Client: Which surface of the target does this minibinder cover?

Consultant: It covers a patch of strands, loops and helical segments, with nonpolar side chains among charged ones, on a replicative DNA helicase from Alphaproteobacteria. The sequence may be just one domain. All structures and binding effects here are computed, not measured, and may be mistaken.

Client: The target sequence is: MFSSAQKLLEEARIFPRKRCKWPGLLKQEATHRPCVVEDISVGGCRIATNTKGLVQNQRITIEIESRKLRFYGELRWIRSGEAGVEFLYMD

The 86-residue starting binder is: SRRLLESFLEKFRRFLSHPGITYEEIGIIGGIAVRQFLREANDRELAYELVDRLEELIKEFGYDVNSPEVQKIMAEIRLKVERFFQ

What happens with the binder loop mutation Gly20 to Gln?

Consultant: It is predicted to be tolerated, with no real change. Glycine only grazes target Arg67, and glutamine finds no lasting partner. The parent sequence, meaning the best design so far, on which each variant is built, stays the same.

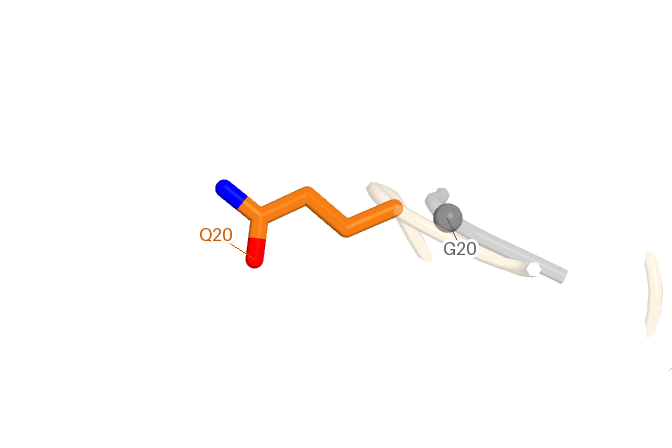
Gly20 to Gln, with the old residue gray and the new orange; target residues, blue in close-ups, are too distant to appear here. Here and below, any dashes link polar atoms that lie close in one sampled model; the description keeps to bonds found in a majority of the models.

Client: What about Arg35 to Ser, in helix 2?

Consultant: That is computed to be unfavorable. Arginine rests against target Val42, and serine may be too short to replace it. The variant has no reliable modelled placement, so its contacts are unknown.

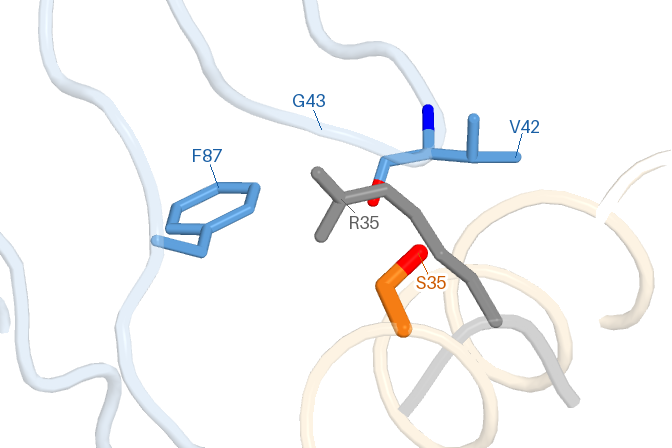
Arg35 to Ser, with target Val42, Gly43 and Phe87.

Client: And Lys80 to Met, in helix 4?

Consultant: This variant is far superior by the score and becomes the parent sequence. Both side chains lie against target Phe15. Methionine is similarly long and flexible but uncharged, so it probably covers the aromatic ring without the cost of drawing a charge away from water.

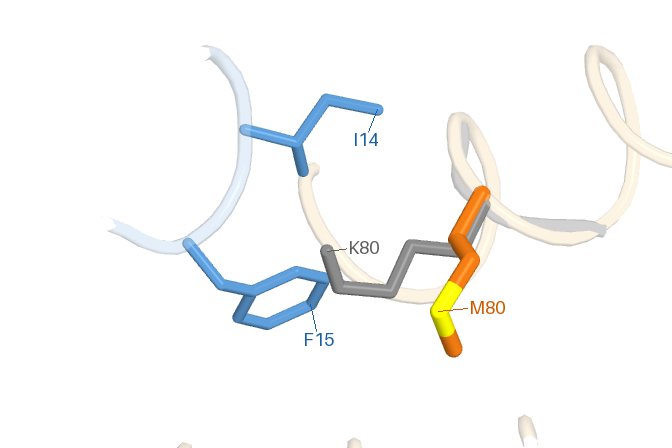
Lys80 to Met near target Ile14 and Phe15, with the old binder laid onto the new pose.

Client: How does Glu25 to Lys fare, in helix 2?

Consultant: It is predicted to be severely damaging. Glutamate forms a salt bridge with target Arg67, and both touches and hydrogen-bonds to target Trp22. The variant cannot be placed with confidence, but reversing the charge plausibly turns attraction to that arginine into repulsion.

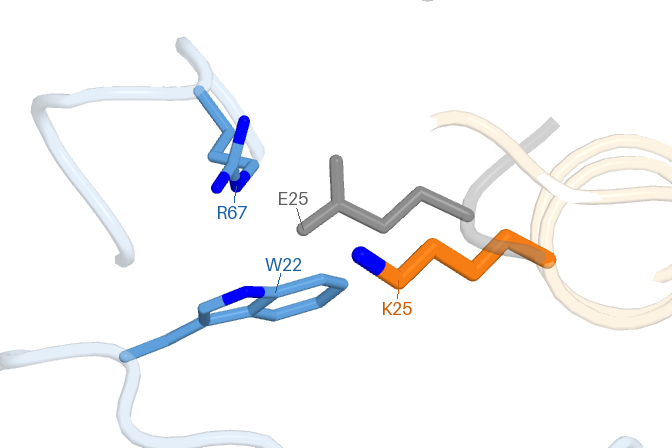
Glu25 to Lys, with target Trp22 and Arg67.

Client: What does Arg35 to Gln do?

Consultant: It is inferior by the score. In the current parent sequence, arginine lies against target Glu11 and Val42 and makes a salt bridge with the glutamate. Glutamine offers only a hydrogen bond to Glu11, which apparently cannot replace both charge pairing and packing.

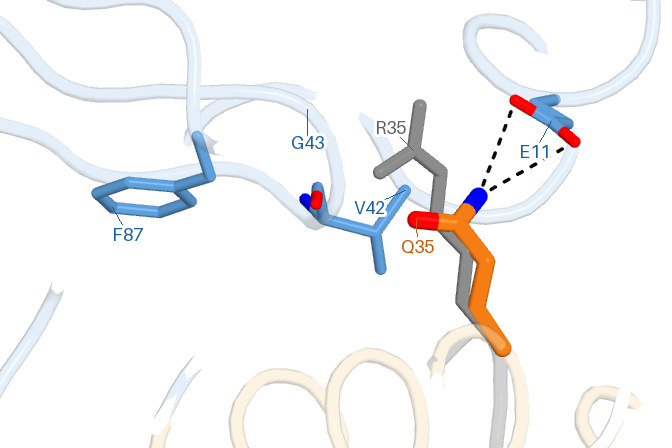
Arg35 to Gln, with target Glu11, Val42, Gly43 and Phe87.

Client: And Glu25 to Gln?

Consultant: The mutation is computed to be strongly unfavorable, and no dependable placement emerges. Glutamine has nearly glutamate's shape and can still form hydrogen bonds, so the likely loss is the negative charge that pairs with target Arg67.

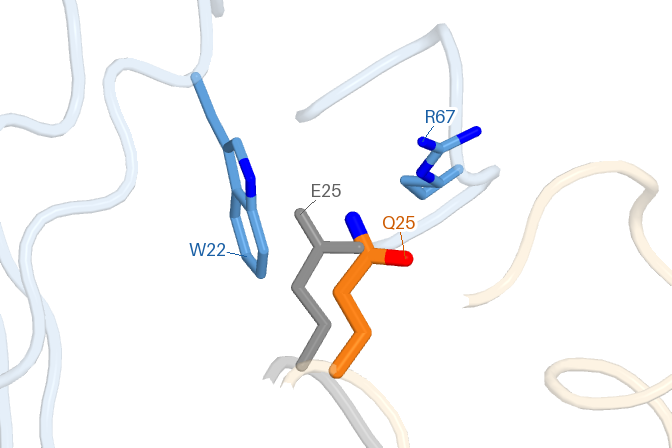
Glu25 to Gln, with target Trp22 and Arg67.

Client: What comes of Phe84 to Trp, in helix 4?

Consultant: The two are about level by the score, so phenylalanine stays. It just brushes target Lys7, while tryptophan brushes target Lys7 and Glu11. The position seems too peripheral for a larger ring to matter.

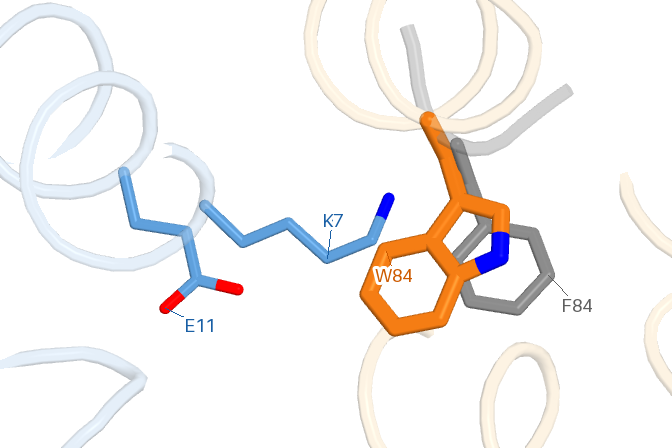
Phe84 to Trp, with target Lys7 and Glu11.

Client: How about Met80 to Arg?

Consultant: That is predicted to be damaging. Arginine keeps the contact with target Phe15, reaches target Val42 and adds a salt bridge to target Glu11. Meanwhile, binder Arg35 stops packing against Glu11 and gains a hydrogen bond to the backbone of target Phe87. With both lysine and arginine ranking below methionine, this site appears to prefer a nonpolar side chain even to an extra salt bridge.

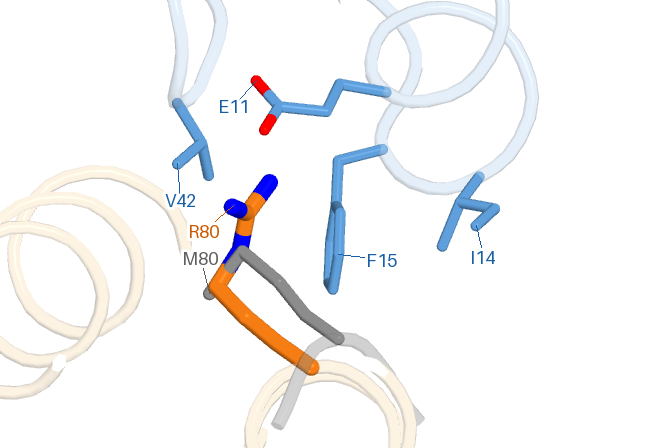
Met80 to Arg, with target Glu11, Ile14, Phe15 and Val42.

Client: What if Ile28 to Asn and Gln36 to Trp come together in helix 2?

Consultant: The pair is far inferior by the score, and its placement is uncertain. In the parent sequence, Ile28 sits against target Lys18 and Ile40, while Gln36 meets target Tyr89 and hydrogen-bonds to the backbone of target Met90. Asparagine could sacrifice nonpolar packing, and tryptophan could crowd its site, but their effects cannot be separated.

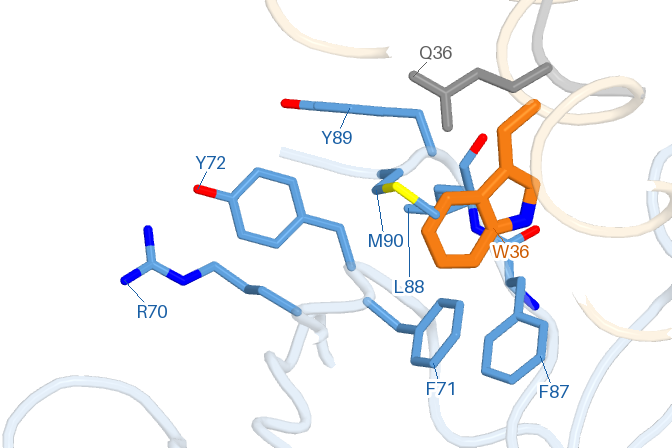
Gln36 to Trp, with target residues including Phe71, Phe87, Tyr89 and Met90.

Client: And Arg35 to Lys?

Consultant: Lysine is predicted to be tolerated, without a gain, so arginine stays. The contact with target Val42 goes, but the packing and salt bridge with target Glu11 remain, which seems to be enough.

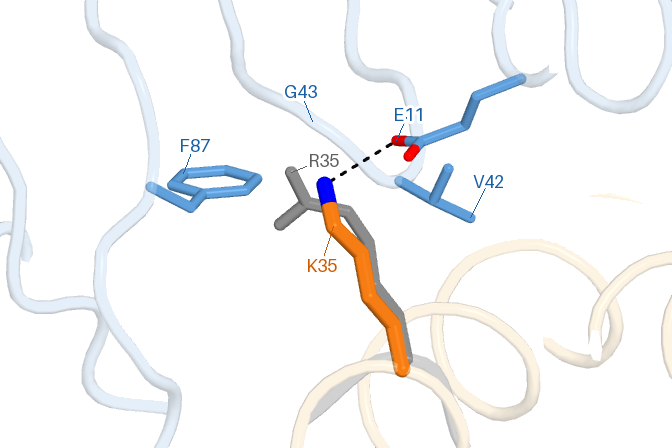
Arg35 to Lys, with target Glu11, Val42, Gly43 and Phe87.

Client: What about the binder's own Phe15 to Ser, in helix 1?

Consultant: It is computed to be unfavorable. The ring leans on target Leu69, which the small, polar serine hardly reaches. Lost nonpolar contact is the likely cause, and a new contact between binder Arg35 and target Gly43 does not make up for it.

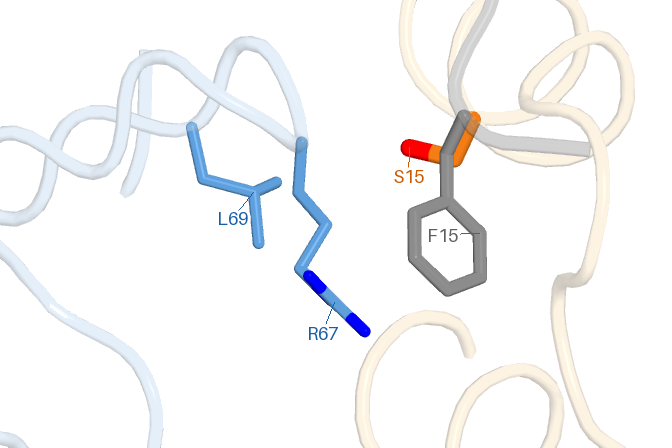
Binder Phe15 to Ser, with target Arg67 and Leu69.

Client: How does His18 to Ala do, in the loop after helix 1?

Consultant: It is predicted to be advantageous and joins Met80 in the parent sequence. Alanine touches target Arg67 and Lys68, just as histidine does. The gains lie nearby: binder Lys11 meets target Met90, binder Arg14 meets target Lys68, and binder Ser17 hydrogen-bonds to that same lysine. A smaller residue may let helix 1 settle closer.

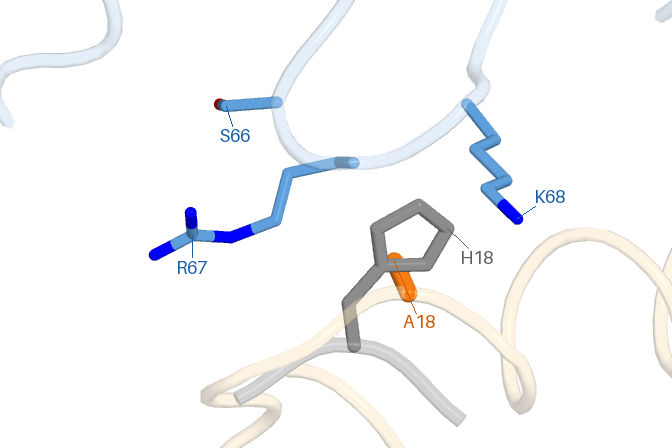
His18 to Ala, with target Ser66, Arg67 and Lys68.

Client: What about Glu76 to Gly with Ile77 to Leu, in helix 4?

Consultant: Together they are computed to be favorable, and both enter the parent sequence. Glycine largely gives up glutamate's contacts with target Ile14 and Phe15, while leucine, like isoleucine, lies against that Phe15. Binder Ile28 gains contact with target Ser41, and binder Met80 with target Glu11, though binder Glu25 loses its hydrogen bond to target Trp22. Removing a charge from a nonpolar patch may help, or leucine may fit better; neither mutation can be credited alone.

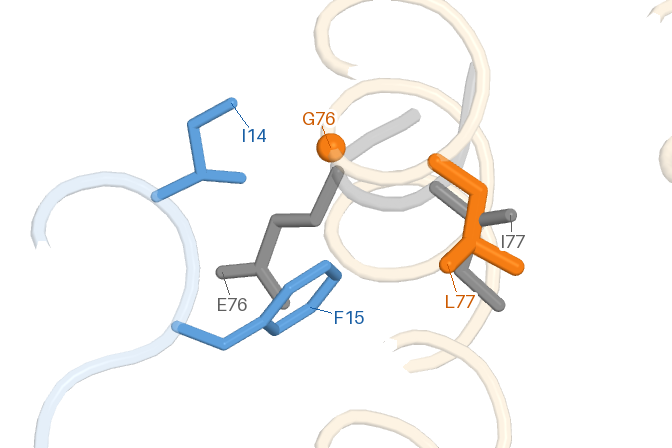
Glu76 to Gly and Ile77 to Leu, with target Ile14 and Phe15.

Client: And binder Phe15 to Trp, combined with Arg83 to Tyr in helix 4?

Consultant: By the score, this variant is far inferior. Tryptophan keeps target Leu69, leaves Arg67, reaches Met90 and Asp91, and hydrogen-bonds to the Lys68 backbone. Tyrosine trades a salt bridge with target Glu10 for packing against target Phe2, Glu10 and Ile14. Binder Arg14 gains a salt bridge to target Asp91, but binder Lys11, Ala18 and Ile28 lose packing against target Met90, Lys68 and Ser41, respectively. The added bulk may shift the binder, though either mutation could be responsible.

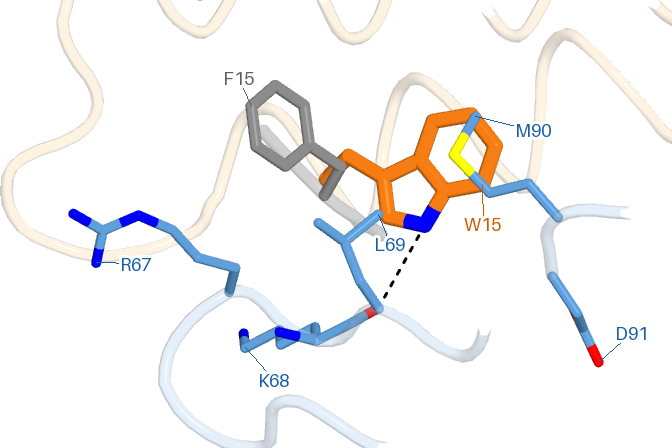
Binder Phe15 to Trp, with target Arg67, Lys68, Leu69, Met90 and Asp91.

Client: What happens with Glu24 to Tyr, in helix 2?

Consultant: The change is predicted to be damaging. Glutamate lies along target Lys18 and forms a salt bridge with it. Tyrosine touches target Lys18 and Ile40 and hydrogen-bonds to their backbones, and binder Glu25 regains its bond to target Trp22. However, the salt bridge disappears, as does the packing of binder Ile28 against target Lys18 and binder Lys11 against target Met90. Those losses seem to outweigh the gains.

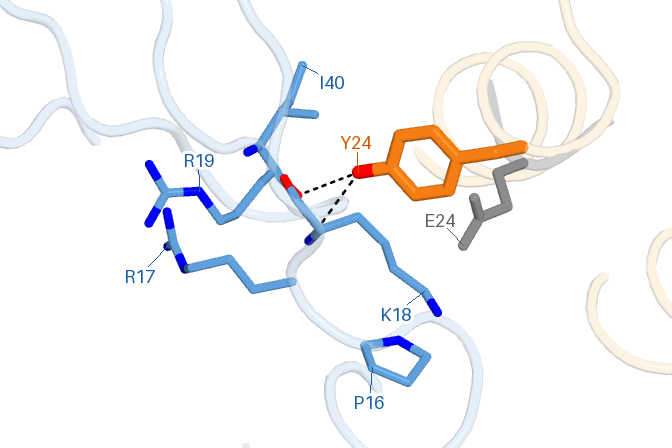
Glu24 to Tyr, with target Pro16, Arg17, Lys18, Arg19 and Ile40.

Client: And Arg83 to Lys?

Consultant: It is computed to be about neutral, leaving the parent sequence unchanged. The salt bridge with target Glu10 fades to a glancing contact, which suggests that this charge pair contributes little.

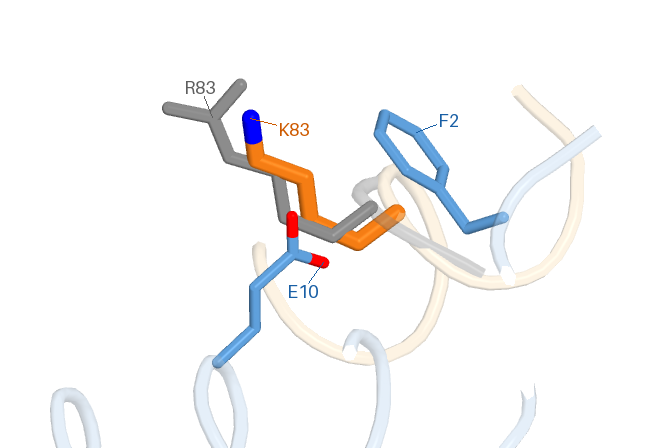
Arg83 to Lys, with target Phe2 and Glu10.

Client: How does Arg35 to His compare?

Consultant: Histidine is predicted to be tolerated, ranking about equal, and is not carried forward. It keeps the packing against target Glu11 and Val42, replaces the salt bridge with a hydrogen bond, and reaches target Leu8. Binder Gln36 also gains packing against target Met90. Broader contact may offset the lost charge pair, which would explain why histidine fares better than glutamine.

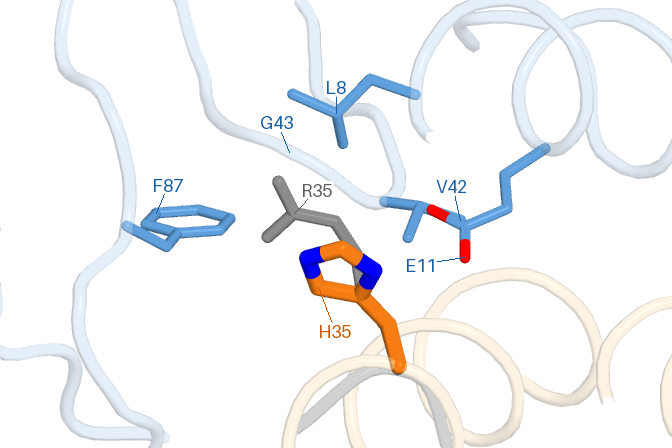
Arg35 to His, with target Leu8, Glu11, Val42, Gly43 and Phe87.

Client: What about Glu25 to Leu with Gly27 to Ile, in helix 2?

Consultant: The combination is computed to be strongly unfavorable. Leucine still touches target Trp22 but loses the salt bridge to target Arg67, while isoleucine packs against target Phe15, which glycine only skims. The backbone of binder Pro19 gains a hydrogen bond to Arg67, but binder Lys11, Arg14 and Phe15 each lose an interaction, with target Met90, Lys68 and Arg67, respectively. Losing the charge fits the other Glu25 variants, although Ile27 may contribute.

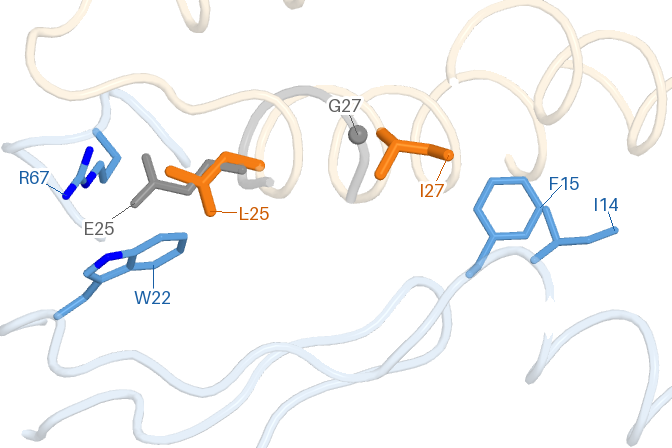
Glu25 to Leu and Gly27 to Ile, with target Ile14, Phe15, Trp22 and Arg67.

Client: Which design ranks best overall?

Consultant: The one carrying His18 to Ala, Glu76 to Gly, Ile77 to Leu and Lys80 to Met. It is far superior to the start by the score, and its interface is predicted with confidence.

Its sequence is: SRRLLESFLEKFRRFLSAPGITYEEIGIIGGIAVRQFLREANDRELAYELVDRLEELIKEFGYDVNSPEVQKIMAGLRLMVERFFQ

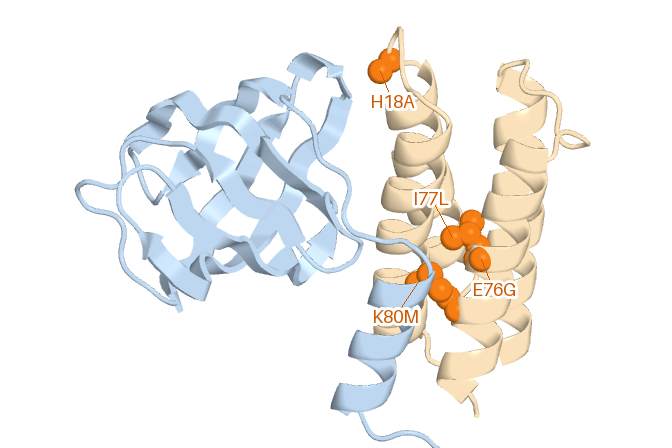
The whole final complex, with the target pale blue, the binder pale orange and side chains that differ from the start as orange spheres.

Client: So what does this target want from a binder?

Consultant: The predictions favor nonpolar packing flanked by well-placed charges. In helix 2, binder Ile28, Ile29 and Ile32 together cover target Ile40, Val42, Leu69, Phe71, Phe87 and Met90, and binder Gln36 bonds to the target backbone, though no variant changes any of these alone. Glutamate is favored at binder position 24, facing target Lys18, and especially at 25, facing target Arg67. Position 35 accepts arginine, lysine or histidine against target Glu11, in preference to serine or glutamine.

Around target Phe15, the predictions favor uncharged binder residues: methionine at 80, and glycine at 76 paired with leucine at 77. Near target Arg67 through Leu69, they favor phenylalanine at binder position 15 and a small alanine at 18. They argue against removing either key glutamate, putting a positive charge at 80, or accepting bulky aromatics merely because they add contacts, since those gains can come with losses elsewhere.